Scientist: The target is Immunity protein 22 from Chryseobacterium, possibly just one domain of it.

Target sequence: MKAQSNETVIIHFNIIESIKANVSPEIISYWNDFERNTLLDNIFNTFYKYIPVVGDKLDLSFFYNGYRDIVKDFKTHSFLVTTRTLLLDNDSPELEDENYTNSINATWIIDLKPIYEKH

Starting nanobody, numbered sequentially: QVQLQESGGGLVQAGGSLRLSCAVSGSFSGILKLGWYRQAPGKQREFVASIIGFGSTNYRDSVKGRFTISRDNAKNTVYLQMNSLKPEDTAVYYCNAKVLYTGNGPRIEDYWGQGTQVTVSS

Structure prediction before any mutation:
Amino acid sequence: MKAQSNETVIIHFNIIESIKANVSPEIISYWNDFERNTLLDNIFNTFYKYIPVVGDKLDLSFFYNGYRDIVKDFKTHSFLVTTRTLLLDNDSPELEDENYTNSINATWIIDLKPIYEKH
Amino acid sequence: QVQLQESGGGLVQAGGSLRLSCAVSGSFSGILKLGWYRQAPGKQREFVASIIGFGSTNYRDSVKGRFTISRDNAKNTVYLQMNSLKPEDTAVYYCNAKVLYTGNGPRIEDYWGQGTQVTVSS
């Protein structure tokens, strides 16, 4: 079932803290921020049309820019999907125009935990 | 908590331009959608423009081609560039954000700014 908008689902990635990662809250906040999440959402939701499921191991080696690199910051390229939560978004019908293009119908929260090789 | 702060309203002649800004501050996990709404005296609040996280935009038909919504993700700020303003654009303009909270009891909450007056004289 599809809504009238081109934008019916958002995927929000949430990297959770891990003692093993030894990564500061500032680094986690950077990679969880809106700009990074917008890029990941586009990759999974728009380009691949795939919503990760619990147990998926995501290789984020591609996720870098000229400033920071997630593999370097977390010392791993592999992230486990530990939890996914579906939130249904309730845009108010009275406040939306007769066009529903751009309504959010659902948000998936995809929790990620960095995975480290055997030690 | 989240706060929305609008700025950039004012009095302008018909055919003129204004740029509204809305800065989002506070504690949140994510911002899913940012939008502009307006309310003229004696009328119901109406949708003007919105932008979803990865840049998909939508506009009220009567402002298409004249208004442009944009955002600066690094600053958590949304803008509304209003060109070719008409007297019927006169209203209080409100910023709206759909904010995501993760963690225990995840939820989506709507936040509204205080509004900024736009007055277009003929």

Colleague: All structures and outcomes here are computed, with each swap's effect inferred from a predicted complex and not from measurement.

Scientist: What happens with L32P in CDR1, S56G in CDR2 and I108K in CDR3?

Colleague: Predicted binding is greatly reduced. Originally, Leu32 rests on the target's Ile10 and Thr107, Ile108 on its Leu87, and Ser56 makes a backbone hydrogen bond to its Asn102. Proline constrains the backbone and lysine brings charge to a greasy contact, but the mutant cannot be placed reliably, so the cause stays open.

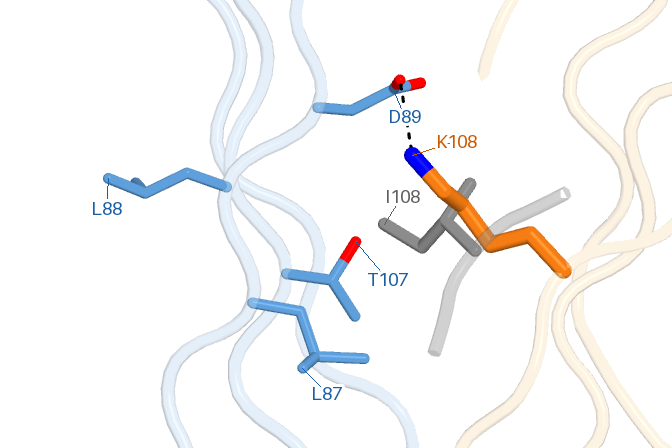
The I108K swap near Leu87, Asp89 and Thr107, with the old side chain gray, the new one orange and target residues blue. Only one of the repeated predictions is pictured each time, with dashes for its possible hydrogen bonds; the text goes by what most predictions agree on, which may be fewer bonds.

Scientist: And I31V in CDR1, with I51E and I52L in CDR2?

Colleague: That mutant scores far below the starting design, with no dependable binding pose. Ile31 and Ile51 only graze the target, while Ile52 sits against its Ile10 and Asn102. Reshaping that contact could hurt, as could a charge at position 51.

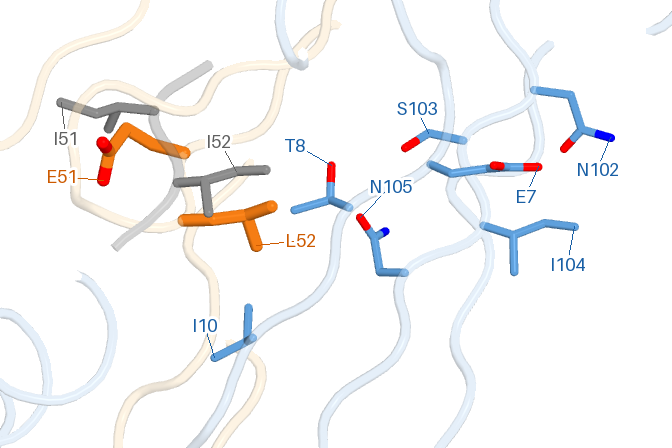
I52L and I51E near the target's Ile10, Asn102 and Asn105.

Scientist: What about S50G in CDR2 and T102S in CDR3?

Colleague: A predicted loss. Glycine lacks the hydroxyl for Ser50's hydrogen bond to the target's Asn102. Serine, a methyl short of threonine, merely brushes the target's Ile109, where Thr102 packs. The binder's Ser56 also loses its hydrogen bond.

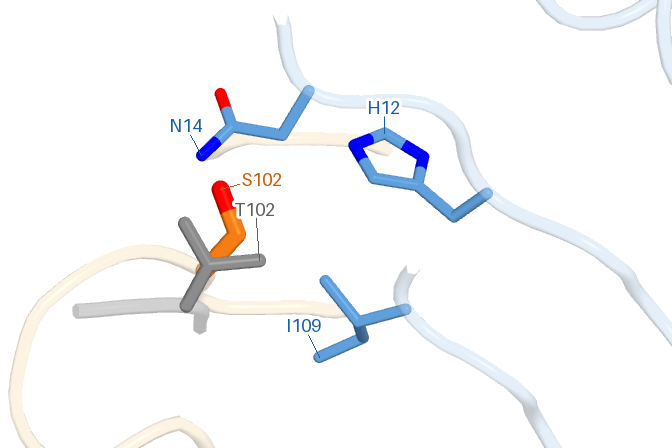
T102S beside the target's His12, Asn14 and Ile109.

Scientist: How does G55T in CDR2 fare alone?

Colleague: Predicted binding is improved, making this the incumbent. Neither residue touches the target steadily, so the effect looks indirect. Neighboring Phe54 leaves the target's Asp41 for Phe34 and Glu35 on the same helix. Threonine may restrict the loop's shape, though the contacts don't settle that.

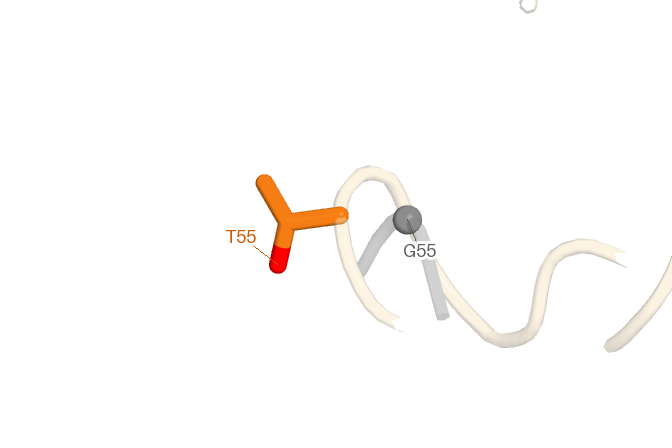
G55T, with no target residue close enough to be drawn.

Scientist: Next, S56R in CDR2, with T102L and P106Y in CDR3?

Colleague: This is a better predicted binder, and all three swaps carry forward. The pose shifts. Ser56 has no steady partner in the Thr55 design, but arginine reaches the target's Asp41 for a salt bridge and hydrogen-bonds to its Val9 backbone. Position 102 moves from the target's Ile109 to Asn14. Where Pro106 packs on Leu87 and Ile109, tyrosine lies over the strand residues Thr85, Ile109 and Asp111 and hydrogen-bonds to Asn14 and Asp111. Longer side chains with polar tips seem to suit these sites, though no swap is isolated.

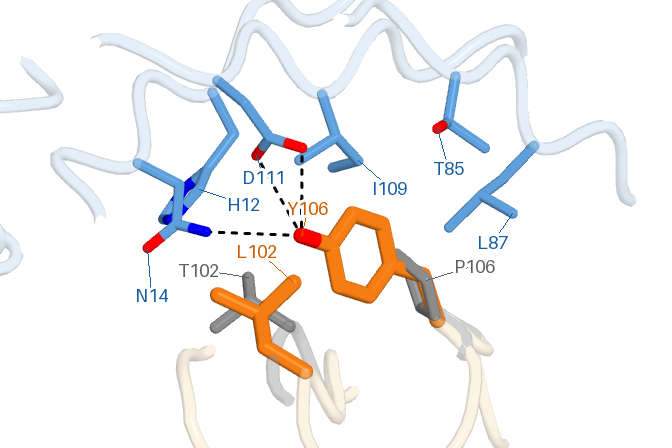
P106Y and T102L among the target's Asn14, Thr85, Ile109 and Asp111.

Scientist: What do R56D, L102V and Y106P do at those positions?

Colleague: Together they are computed to be unfavorable, and the pose moves. Aspartate hydrogen-bonds to the target's Thr8 but cannot pair with the like-charged Asp41. Valine retains contact with the target's Asn14, while proline packs on its Thr85 and Leu87 without tyrosine's hydrogen bonds.

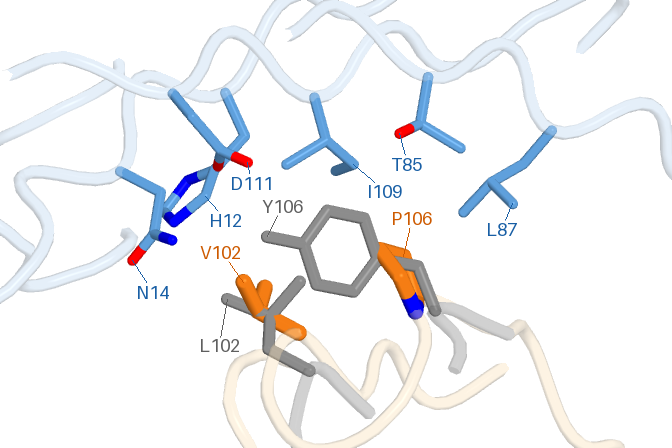
Y106P and L102V near the target's Asn14, Thr85, Leu87 and Asp111.

Scientist: And I52V and G53P in CDR2, plus D110Y in CDR3?

Colleague: A large predicted loss, which the contacts explain poorly. Valine still meets the target's Ile10, and proline packs on Phe34 and Thr38, which glycine only skims. Tyrosine replaces a like-charge encounter with the target's Asp89 by a hydrogen bond. However, the binder's Lys33 loses its bond to the target's Asn105, and proline may distort CDR2.

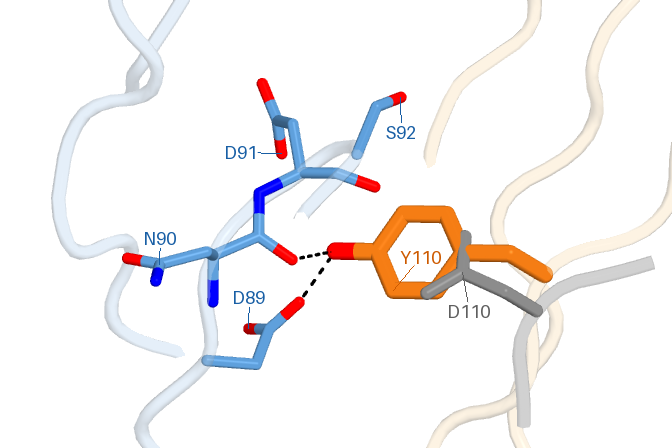
D110Y beside the target's Asp89, Asn90 and Asp91.

Scientist: How about L32F, F54W and Y106V, one in each CDR?

Colleague: The mutant scores far below the incumbent, and its placement is uncertain. Bulkier residues might crowd Leu32's seat on the target's Ile10 and Thr107, or Phe54's on its helix. Valine also lacks Tyr106's hydroxyl. Any of these could be responsible.

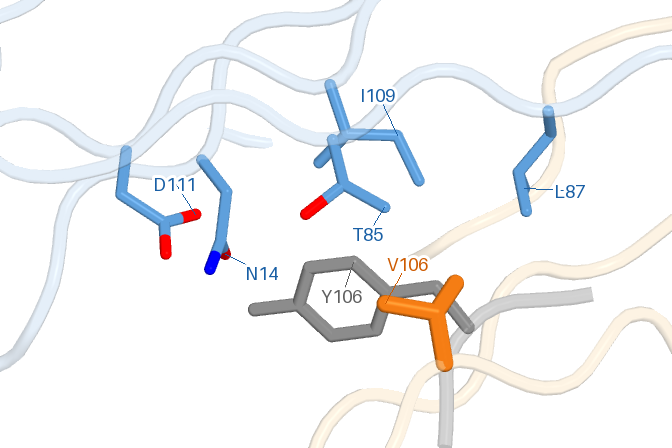
Y106V near the target's Asn14, Ile109 and Asp111.

Scientist: What comes of F54L and R56G in CDR2?

Colleague: Predicted binding is reduced, with a shifted pose. Leucine meets the target's Thr38 in place of the ring's partners, Phe34 and Glu35. Glycine gives up arginine's links to the target's Asp41 and Val9, so both positions lose their holds at once.

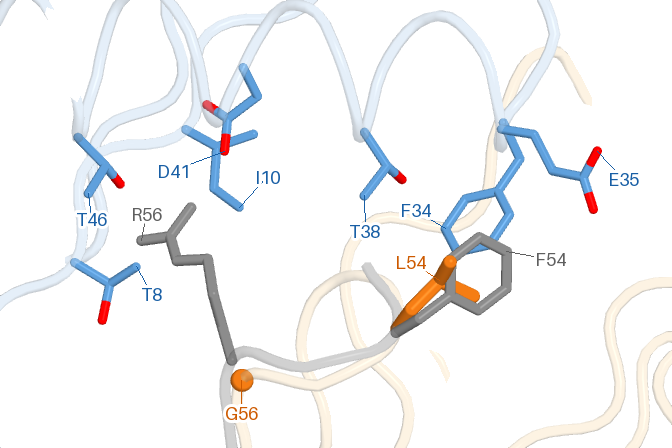
R56G and F54L near the target's Phe34, Glu35, Thr38 and Asp41.

Scientist: And G30A in CDR1 with F54Y in CDR2?

Colleague: A predicted gain, and both join the incumbent. Tyrosine preserves the ring's packing on the target's Phe34 and Glu35, and adds a hydrogen bond to Glu35. That is a plausible source of the gain, but Ala30, now lightly touching the target's His12, may contribute.

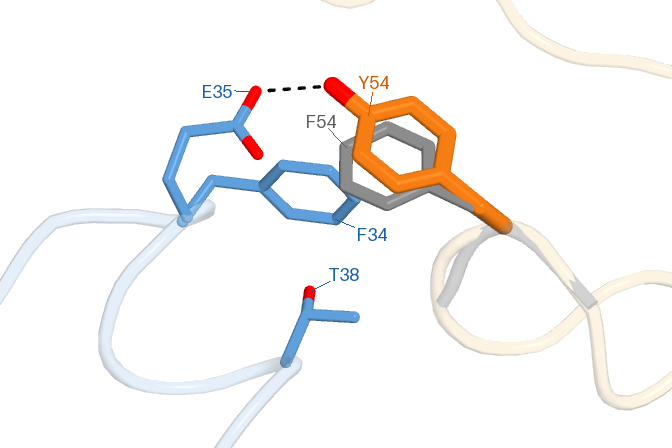
F54Y against the target's Phe34, Glu35 and Thr38.

Scientist: What about Y101F, I108T and D110H, all in CDR3?

Colleague: The set is computed to be favorable and is kept. Asp110 sits near the target's Asp89, where like charges repel. Histidine hydrogen-bonds to it and packs along Asp91, Ser92 and Pro93. The pose shifts, and the binder's Lys33 switches its salt bridge from the target's Asp91 to Glu94. Position 101 stays clear of the target, and Thr108 has less contact with its Leu87 than isoleucine does. Histidine is the likeliest contributor, but removing the acid is no guarantee, as the mutant containing D110Y shows.

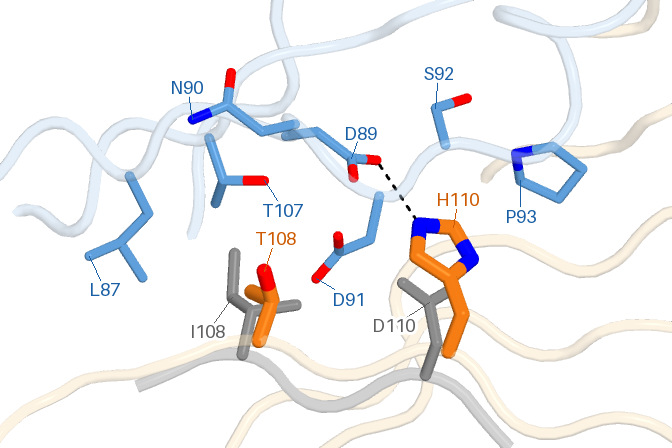
D110H and I108T near the target's Leu87, Asp89, Asp91 and Pro93.

Scientist: How does L100Y in CDR3 do alone?

Colleague: It gives a poorer predicted binder. Tyrosine packs on the target's His12 and Ile109 as leucine does, but the binder's Leu102 loses contact with the target's Asn14. The larger ring may displace that part of the loop.

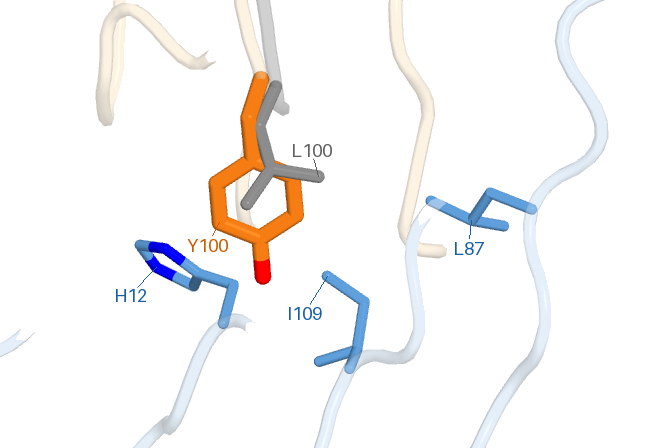
L100Y beside the target's His12, Leu87 and Ile109.

Scientist: And I52N alone, in CDR2?

Colleague: Predicted binding is sharply reduced. Asparagine still touches the target's Ile10 and adds a hydrogen bond to its Asn105, but the binder's Tyr54 loses its hold on Glu35. A polar amide is probably a poor partner for Ile10's hydrocarbon, despite the extra bond.

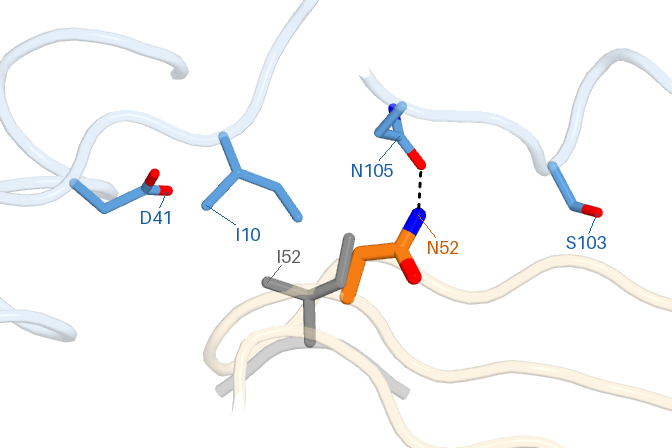
I52N near the target's Ile10 and Asn105.

Scientist: What happens with R56I in CDR2, plus L102V and Y106P in CDR3?

Colleague: The combination is computed to be strongly unfavorable, and the pose changes. Isoleucine finds no steady partner where arginine binds the target's Asp41 and Val9. Valine still meets its Asn14, and proline keeps much of the strand packing but neither of tyrosine's hydrogen bonds. Packing alone appears not to replace those polar links.

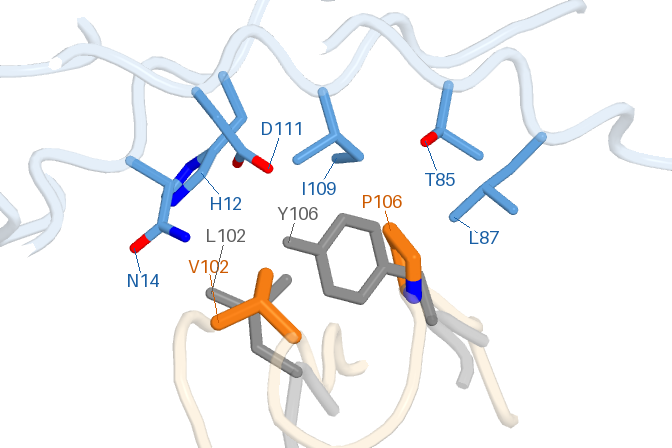
Y106P and L102V by the target's Asn14, Leu87, Ile109 and Asp111.

Scientist: And I52E in CDR2, with L102F and R107D in CDR3?

Colleague: That mutant scores far below the incumbent. Glutamate hydrogen-bonds to the target's Asn105, while the binder's Lys33 loses its own bond there. It also puts charge against the target's Ile10, echoing the polar I52N swap. Phe102 has less contact with the target's Asn14 than leucine, and position 107 only grazes Leu87 either way.

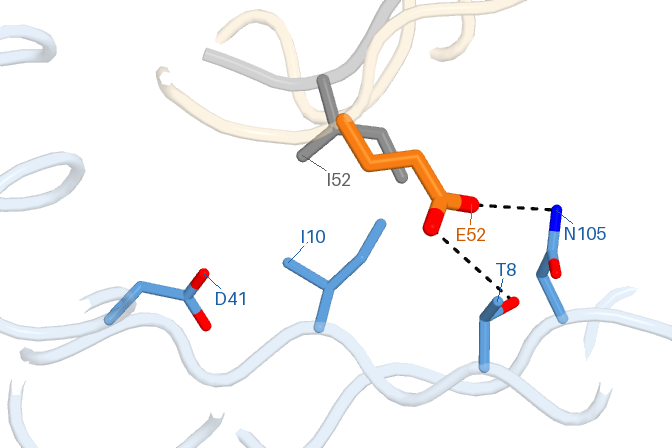
I52E among the target's Ile10, Asp41 and Asn105.

Scientist: Which design comes out best overall?

Colleague: The one carrying G30A, F54Y, G55T, S56R, Y101F, T102L, P106Y, I108T and D110H. It is a far better predicted binder than the starting design, with a confidently modelled interface.

Final sequence: QVQLQESGGGLVQAGGSLRLSCAVSGSFSAILKLGWYRQAPGKQREFVASIIGYTRTNYRDSVKGRFTISRDNAKNTVYLQMNSLKPEDTAVYYCNAKVLFLGNGYRTEHYWGQGTQVTVSS

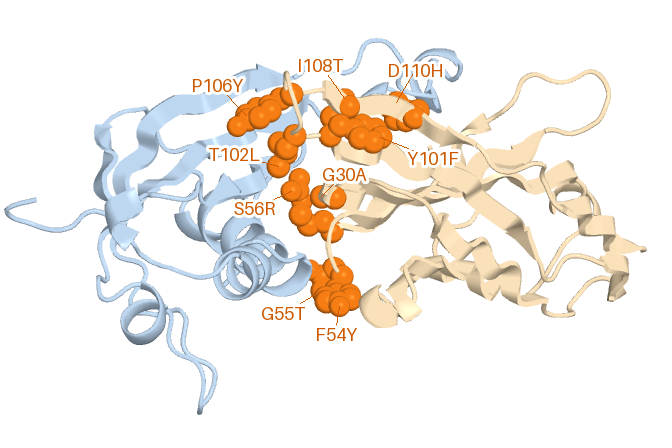
The final complex, with the target pale blue, the binder pale orange and side chains that differ from the start as orange spheres.

Scientist: So what does this target want from a binder?

Colleague: On the target's strands, the predictions favor aliphatic side chains: Leu32 and Ile52 against its Ile10, and Leu100 against its His12 and Ile109. They favor hydrogen-bond donors facing its acids: Tyr54 at Glu35, Arg56 at Asp41, Tyr106 at Asp111 and His110 at Asp89. The tyrosines also supply rings for packing. The binder's Lys33, Lys98 and framework Arg45 and Arg60 form further salt bridges, though no swap tests them, and Thr55 seems to help indirectly.

The predictions argue against a polar residue at binder position 52 and a bulky tyrosine at 100. Less certainly, since those swaps come in groups, they disfavor losing Arg56 or Tyr106, or placing acids beside the target's own. An added hydrogen bond is not enough when established contacts are lost around it.